Researcher: The surface this nanobody covers is a patch of loops and strands, rich in arginine, on the head-to-tail stopper of Halorubrum tailed virus.

The target, possibly one domain of the protein, is: MIPNRWTHRLTVERETDSAGTDEYGQPLPGGSETVIGDEPVRYRPESTEYVRTETVERVQRAATVVTRGHLFGELQEGDTLELTPLGGGTTISDVEVVGVEPQYGRHKRPTSLVIEVDGV

The starting binder is: QVQLVESGGGLVQAGGSLRLSCAASGRTDDILTMGWFRQAPGKERDIVAAIYWGSGSTYYADSVKGRFTISRDNAKNTVYLQMNSLKPEDTAVYYCNADLFDDDTDRIYDSWGQGTQVTVSS

Structure prediction before any mutation:
């Protein structure tokens, strides 16, 4: 049973080296492989918050994907991320990683990751 | 909230074994990582072992590798620490800790058990 806090499945695809040659001897483009598959994650879309100080200020919050910490260090630049709603629905493709914030809690390894994303 | 209840501590001679248990109850779906810490008198509380709740991956402090084993029983929401080849320097209060996810803030918070004394005599 996947807890309700997880909203989507994360799939990460990575380009591989060339897959050989075509019938004319020309190099084929590289293939891809799934390097992280079917990982439950929490997606929060971009939002706007209003914060009262001496004046009312608008704060834009970037879209984020929150993951479990065991994924720390598994993502590479150039990886393509896909998010599929757990309840079914349209996959969000071509998601770009903007930044990764590990959260350590009390343990020495990251307990979760907060990933800032774009292209959603 | 999550409540953590520890058991299994006690007095044991060097070279002996003990098995600690920590049962989690309440909002256990919030758990990301569970583990054991220990604190000897006059020292800081240090991590001993941890287990990722989803993946089952484990971590051990160097001082206990090869002697201690952390494991879990998902059906009982319980984590275990099997402590073998115990040494007097393992004497400490052992605490269960869980890192938990706060859905409102997307941040981590934690919960502690009450602690259980382990005393290893020479």
């Amino acid at each position: 049973m996947i807890p309700n806090r997880w909203t989507h499945r994360l799939t990460v695809e990575r380009e591989t080296d060339s897959a050989g040659t075509d019938e004319y001897g020309q190099p084929l483009p590289g293939g891809s492989e799934t390097v992280i598959g079917d990982e439950p994650v929490r997606y929060r879309p971009e939002s706007t918050e209003y914060v009262r100080t001496e004046t009312v200020e608008r704060v834009q919050r970037a879209a984020t994907v929150v993951t479990r910490g065991h994924l720390f260090g598994e993502l590479q630049e150039g990886d393509t991320l896909e998010l599929t709603p757990l309840g079914g629905g349209t996959t969000i493709s071509d998601v770009e990683v903007v930044g990764v914030e590990p959260q350590y809690g009390r343990h020495k390894r990251p307990t979760s990751l907060v990933i800032e994303v774009d292209g959603v | 909230q999550v409540q953590l209840v520890e058991s299994g501590g006690g007095l044991v001679q060097a070279g002996g074994s003990l098995r600690l248990s920590c049962a989690a109850s309440g909002r256990t779906d919030d758990i990301l990582t569970m583990g054991w810490f220990r604190q000897a008198p006059g020292k800081e509380r240090d991590i001993v072992a941890a287990i990722y709740w989803g993946s089952g991956s484990t971590y051990y402090a160097d001082s206990v590798k090869g002697r201690f084993t952390i494991s879990r029983d998902n059906a009982k929401n319980t984590v275990y620490l099997q402590m073998n080849s115990l040494k007097p320097e393992d004497t400490a209060v052992y605490y269960c800790n869980a890192d938990l996810f706060d859905d409102d803030t997307d941040r981590i918070y934690d919960s502690w058990g009450q602690g259980t004394q382990v005393t290893v005599s020479s």

How should I read the comparisons?

Modeller: Every structure and outcome here is computed, and none comes from an experiment. Each candidate is made from the template, the best design so far, and compared with it. Numbering is sequential along each chain, without any antibody scheme. Replacements are always in the binder.

Researcher: Take D to N at position 30, in CDR1. The aspartate forms a salt bridge with the target's R5.

Modeller: That is predicted to weaken binding, so the template stays. The candidate has no reliable placement on the target. Asparagine keeps the size but drops the charge, which suggests that attraction to R5 matters.

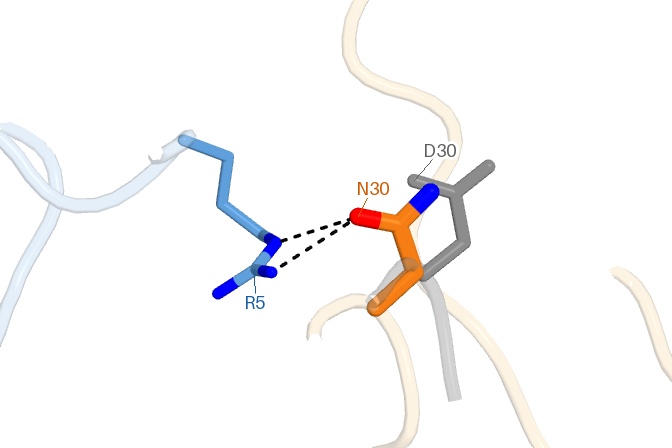
D to N at position 30 beside the target's R5, with the old side chain gray, the new one orange and target residues blue. The close-ups each come from a single predicted structure, whose polar contacts are dashed; the text goes by what most predictions agree on, which may be fewer bonds.

Researcher: What about D to S at position 29, I to F at position 108 and D to E at position 110 together? On the target, D29 contacts P3 and R5, I108 rests against Q103, G105 and T111, and D110 pairs with R106.

Modeller: The candidate ranks far lower. Its position on the target is uncertain, and the three effects cannot be separated.

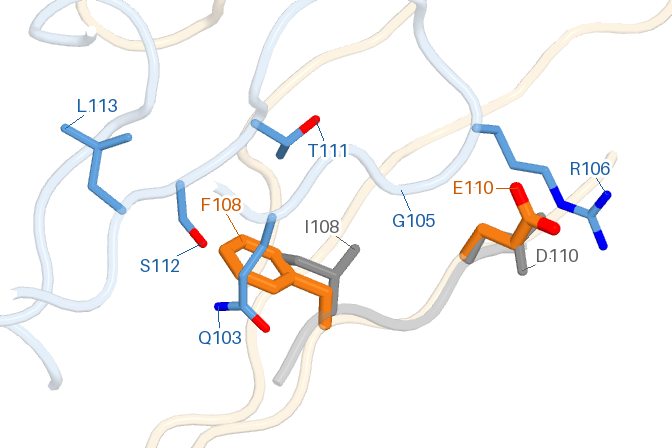
I to F at position 108 and D to E at position 110, overlaid on the template's pose near the target's Q103, G105, R106 and T111.

Researcher: And Y to K at position 59? This CDR2 tyrosine lies against the target's K108.

Modeller: It is predicted to be very harmful, with no dependable binding geometry. A ring can lie along lysine's hydrocarbon stem, whereas a second lysine probably brings repulsion.

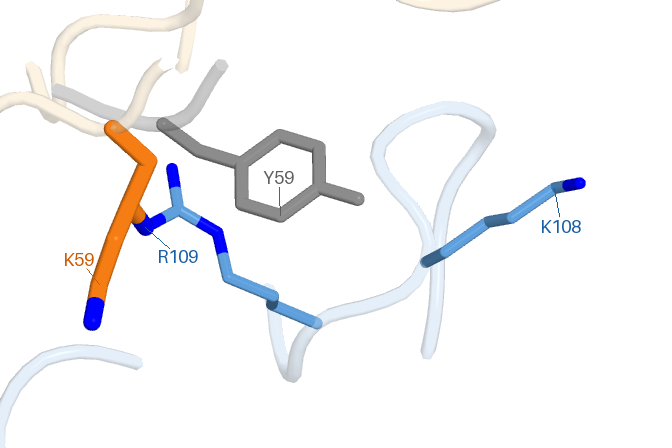
Y to K at position 59, near the target's K108 and R109.

Researcher: Consider I to M at position 108, the CDR3 residue against the target's Q103, G105 and T111.

Modeller: This is predicted to weaken binding greatly, and the placement is unresolved. Methionine is also hydrophobic, so isoleucine's compact, branched shape may be what fits.

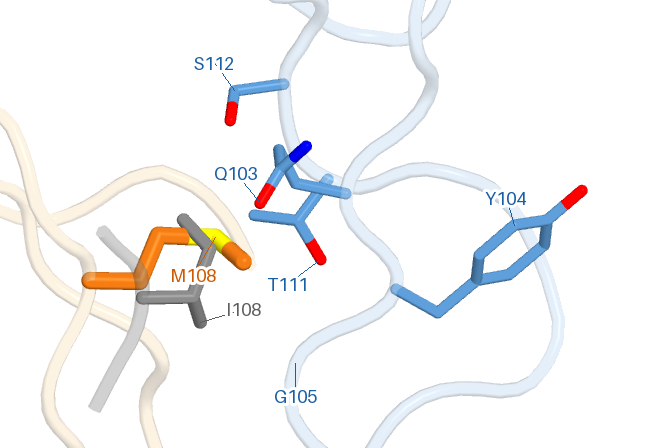
I to M at position 108, near the target's Q103, G105 and T111.

Researcher: How does D to W at position 99 fare? This CDR3 aspartate touches the target's G105 and H107 and hydrogen-bonds to T111 and the R106 backbone.

Modeller: It ranks much lower, with no trustworthy arrangement. Tryptophan is likely too bulky here and cannot accept those hydrogen bonds.

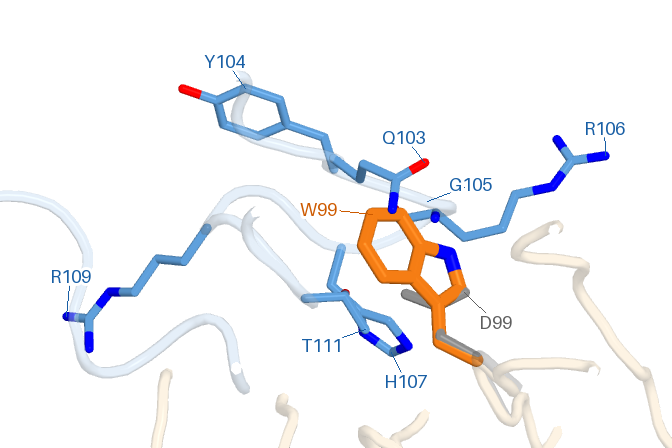
D to W at position 99, overlaid on the template's pose by the target's G105, R106, H107 and T111.

Researcher: What of I to Y at position 108, again facing the target's Q103, G105 and T111?

Modeller: The replacement is predicted to be strongly harmful and leaves the docking uncertain. Together with methionine, it suggests that longer side chains fit poorly, whether flexible or aromatic.

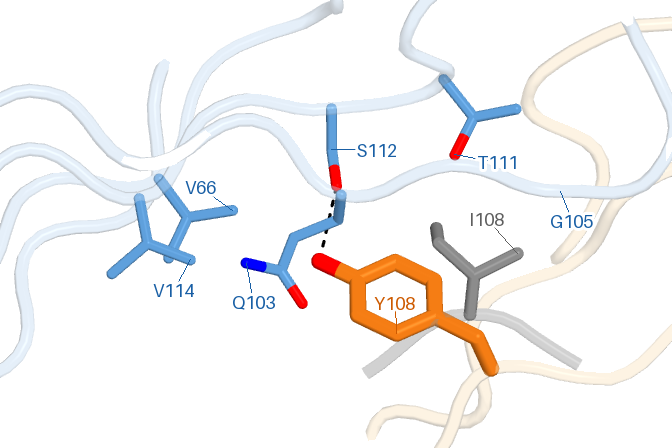
I to Y at position 108, near the target's Q103, G105 and T111.

Researcher: Suppose we take D to G at position 99, where aspartate bonds to the target's T111 and R106 backbone.

Modeller: That ranks far lower and has no settled placement. Glycine cannot crowd anything, so the site probably needs a side chain to fill it and make polar contacts.

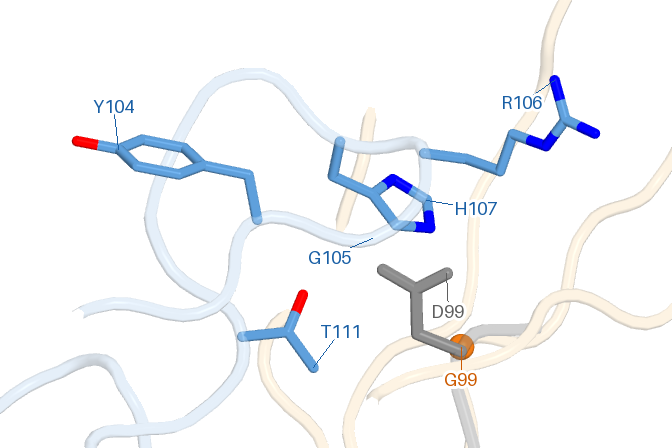
D to G at position 99, overlaid on the template's pose by the target's R106, H107 and T111.

Researcher: Now combine T to A at position 33, S to N at position 55 and D to Y at position 104. T33 contacts the target's H107, S55 meets its H70, and D104 only grazes its R44.

Modeller: The combination is predicted to strengthen binding and becomes the template. A33 brushes the target's H107 and T111, N55 keeps H70, and the new tyrosine still only skims R44. Elsewhere, binder Y52 gains contact with target T111, and binder S57 hydrogen-bonds to target R109. Binder D29 and I108 lose the target's P3 and T111, respectively. The smaller alanine may let the loops settle differently, but no single replacement can take the credit.

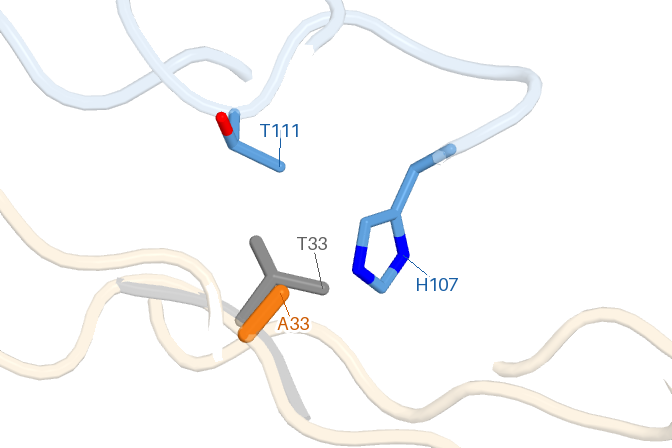
T to A at position 33, near the target's H107 and T111.

Researcher: What about Y to W at position 52, F to W at position 101 and I to F at position 108? On the target, Y52 touches H107, R109 and T111, F101 touches R5, R42 and V66, and I108 lies along Q103 to G105.

Modeller: This candidate ranks much lower and cannot be placed reliably. All three add bulk, so crowding is plausible, though its source is unclear.

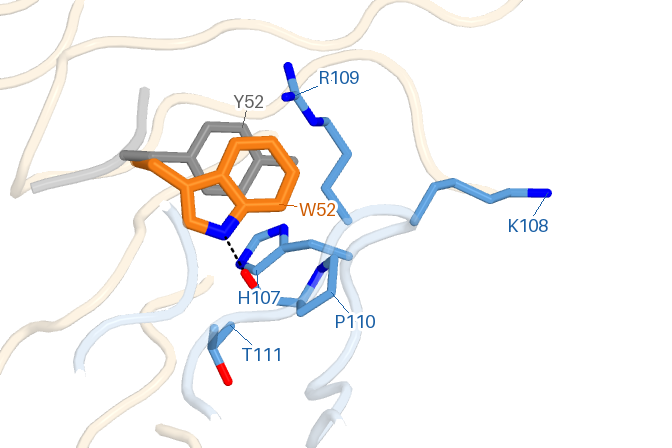
Y to W at position 52, near the target's H107, R109 and T111.

Researcher: Take D to K at position 30, I to V at position 31 and F to L at position 101. D30 pairs with the target's R5, I31 has no lasting contact, and F101 meets the target's R5, R42 and V66.

Modeller: They are predicted to weaken binding sharply, leaving the geometry in doubt. Lysine facing arginine is a suspect, consistent with the asparagine result, but losing the ring could also contribute.

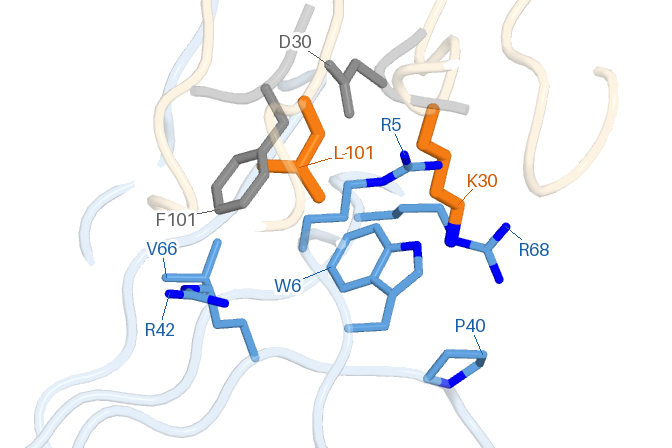
F to L at position 101 and D to K at position 30, overlaid on the template's pose near the target's R5, R42 and V66.

Researcher: And D to E at position 103? This CDR3 aspartate touches the target's R5 and R42, and its backbone hydrogen-bonds to R42 and R44.

Modeller: It ranks higher, so it is carried forward in the template. Glutamate keeps only the backbone bond to the target's R44. Binder D29 regains target P3, and the backbone of binder G35 bonds to target H107, while binder S57 loses target R109. The local contacts do not explain the gain; a small adjustment across the interface might.

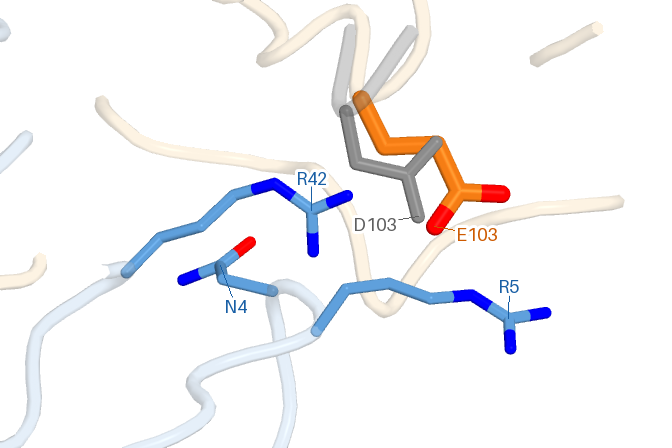
D to E at position 103, near the target's N4, R5 and R42.

Researcher: Consider N to S at position 97, E to W at position 103 and R to Q at position 107. N97 contacts the target's R106 and H107, E103 bonds to its R44, and binder R107 pairs with its E101 and bonds to its Q103.

Modeller: The set is predicted to be very harmful, with no credible placement. Glutamine cannot keep the salt bridge, but that is only one possible cause.

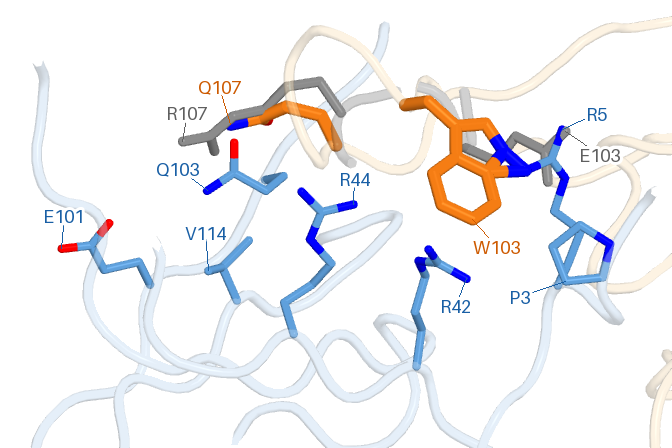
E to W at position 103 and R to Q at position 107, near the target's R42, R44, E101 and Q103.

Researcher: What happens with D to T at position 99? The aspartate now touches the target's G105 and hydrogen-bonds to H107, T111 and the R106 backbone.

Modeller: It is predicted to be harmless but no improvement, so the template keeps aspartate. Threonine bonds to the target's H107 and rests against T111. Binder Y52 gains a hydrogen bond to H107, while binder D29, A33 and G35 lose contacts. Given tryptophan and glycine, modest size and hydrogen bonding seem more important here than charge.

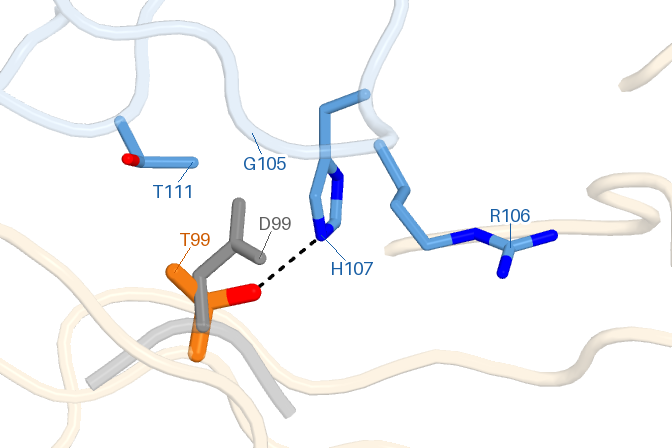
D to T at position 99, near the target's G105, R106, H107 and T111.

Researcher: How about G to P at position 54, Y to L at position 59 and R to G at position 107? On the target, G54 skims R68 and H70, Y59 lies against K108, and R107 engages E101 and Q103.

Modeller: The candidate ranks far lower, and its placement is uncertain. Proline restricts the backbone, leucine removes a ring and glycine removes a salt bridge. Any of these could be responsible.

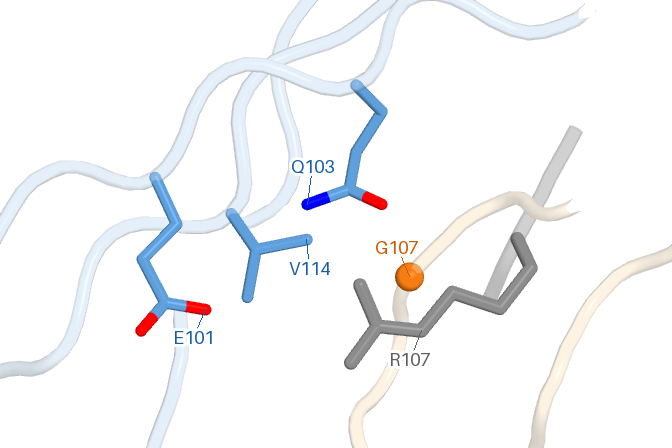
R to G at position 107, near the target's E101, Q103 and V114.

Researcher: And E to Y at position 103, where the glutamate's backbone bonds to the target's R44?

Modeller: It ranks about level, and glutamate stays. Tyrosine lies against the target's P3 and R5, with a backbone bond to R42 instead. Binder A33 and R107 gain contacts with target H107 and Q103, respectively, while binder D29 loses P3. The exchanges may cancel, and a negative charge appears optional here.

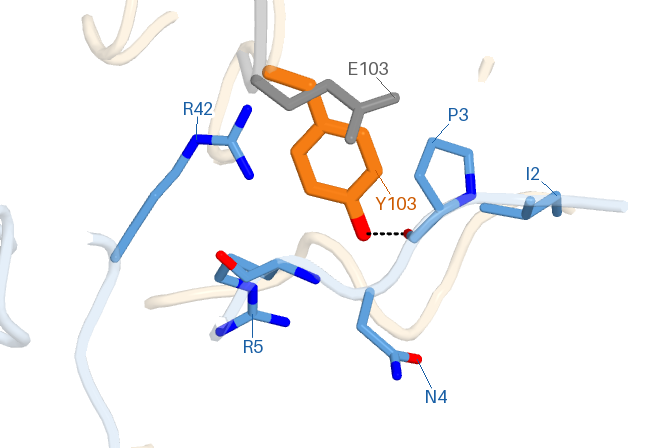
E to Y at position 103, near the target's P3, R5 and R42.

Researcher: What about D to R at position 106? This CDR3 aspartate forms salt bridges with the target's R42 and R44, touches V66 and bonds through its backbone to Q103.

Modeller: That is predicted to weaken binding severely. The new arginine touches the target's R44, putting positive charge near both R44 and R61. The binder shifts, and its D29, N97 and F101 lose contacts. Exchanging two salt bridges for repulsion is the likely cause.

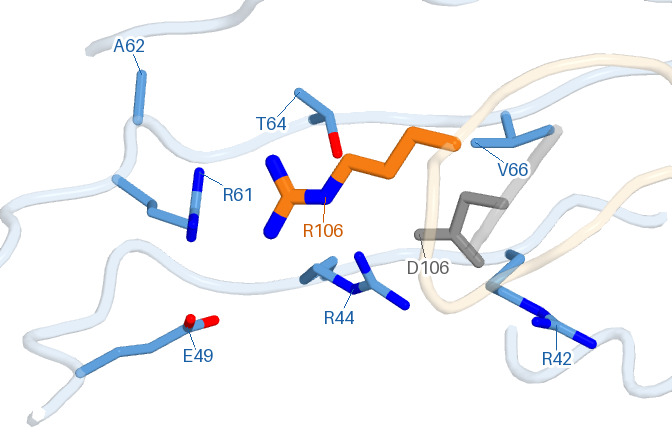
D to R at position 106, near the target's R42, R44, R61 and V66.

Researcher: Take N to T at position 55, T to E at position 58 and F to W at position 101. N55 touches the target's H70, the T58 backbone bonds to its R109, and F101 meets its R42 and V66.

Modeller: Together they rank much lower. Positions 55 and 58 keep their contacts, while tryptophan holds the target's V66 but trades R42 for R5. Binder D29, A33 and F37 lose the target's P3, T111 and H107, respectively. The larger ring may disturb the fit, but its effect is not isolated.

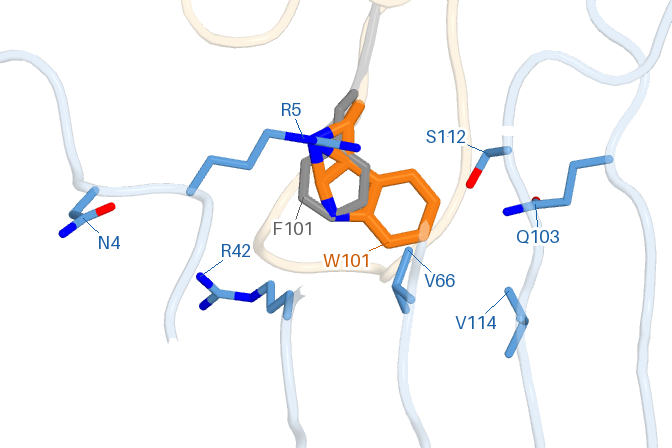
F to W at position 101, near the target's R5, R42 and V66.

Researcher: Which design is best overall?

Modeller: It carries T to A at position 33, S to N at position 55, D to E at position 103 and D to Y at position 104. It ranks far higher than the start, and its predicted interface is moderately confident.

Its sequence is: QVQLVESGGGLVQAGGSLRLSCAASGRTDDILAMGWFRQAPGKERDIVAAIYWGNGSTYYADSVKGRFTISRDNAKNTVYLQMNSLKPEDTAVYYCNADLFDEYTDRIYDSWGQGTQVTVSS

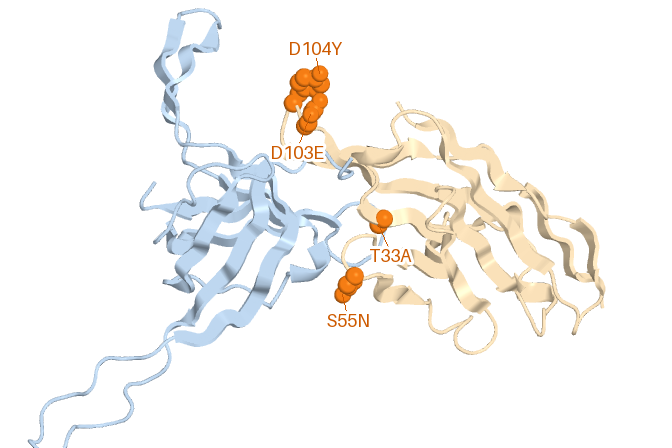
The whole final complex, with the target pale blue, the binder pale orange and side chains that differ from the start as orange spheres.

Researcher: So what does this target want from a binder?

Modeller: The predictions favor acids facing its arginines, most clearly binder D106 between target R42 and R44. Binder D30 is also preferred over asparagine, although its salt bridge is not evident in the final model. Binder D110 pairs with target R106 and binder R107 with target E101, but neither is changed alone.

Around the target's loop from Y104 to T111, the predictions favor a modest polar side chain at binder position 99, compact isoleucine at 108 and tyrosine at 59. Binder F37, Y52, N97 and W112 also contact that loop, while F101 covers target R42 and V66. Position 103 has more freedom, with glutamate and tyrosine ranking alike. The replacements to avoid are positive charges at 59 or 106, longer side chains at 108, and either great bulk or no side chain at 99.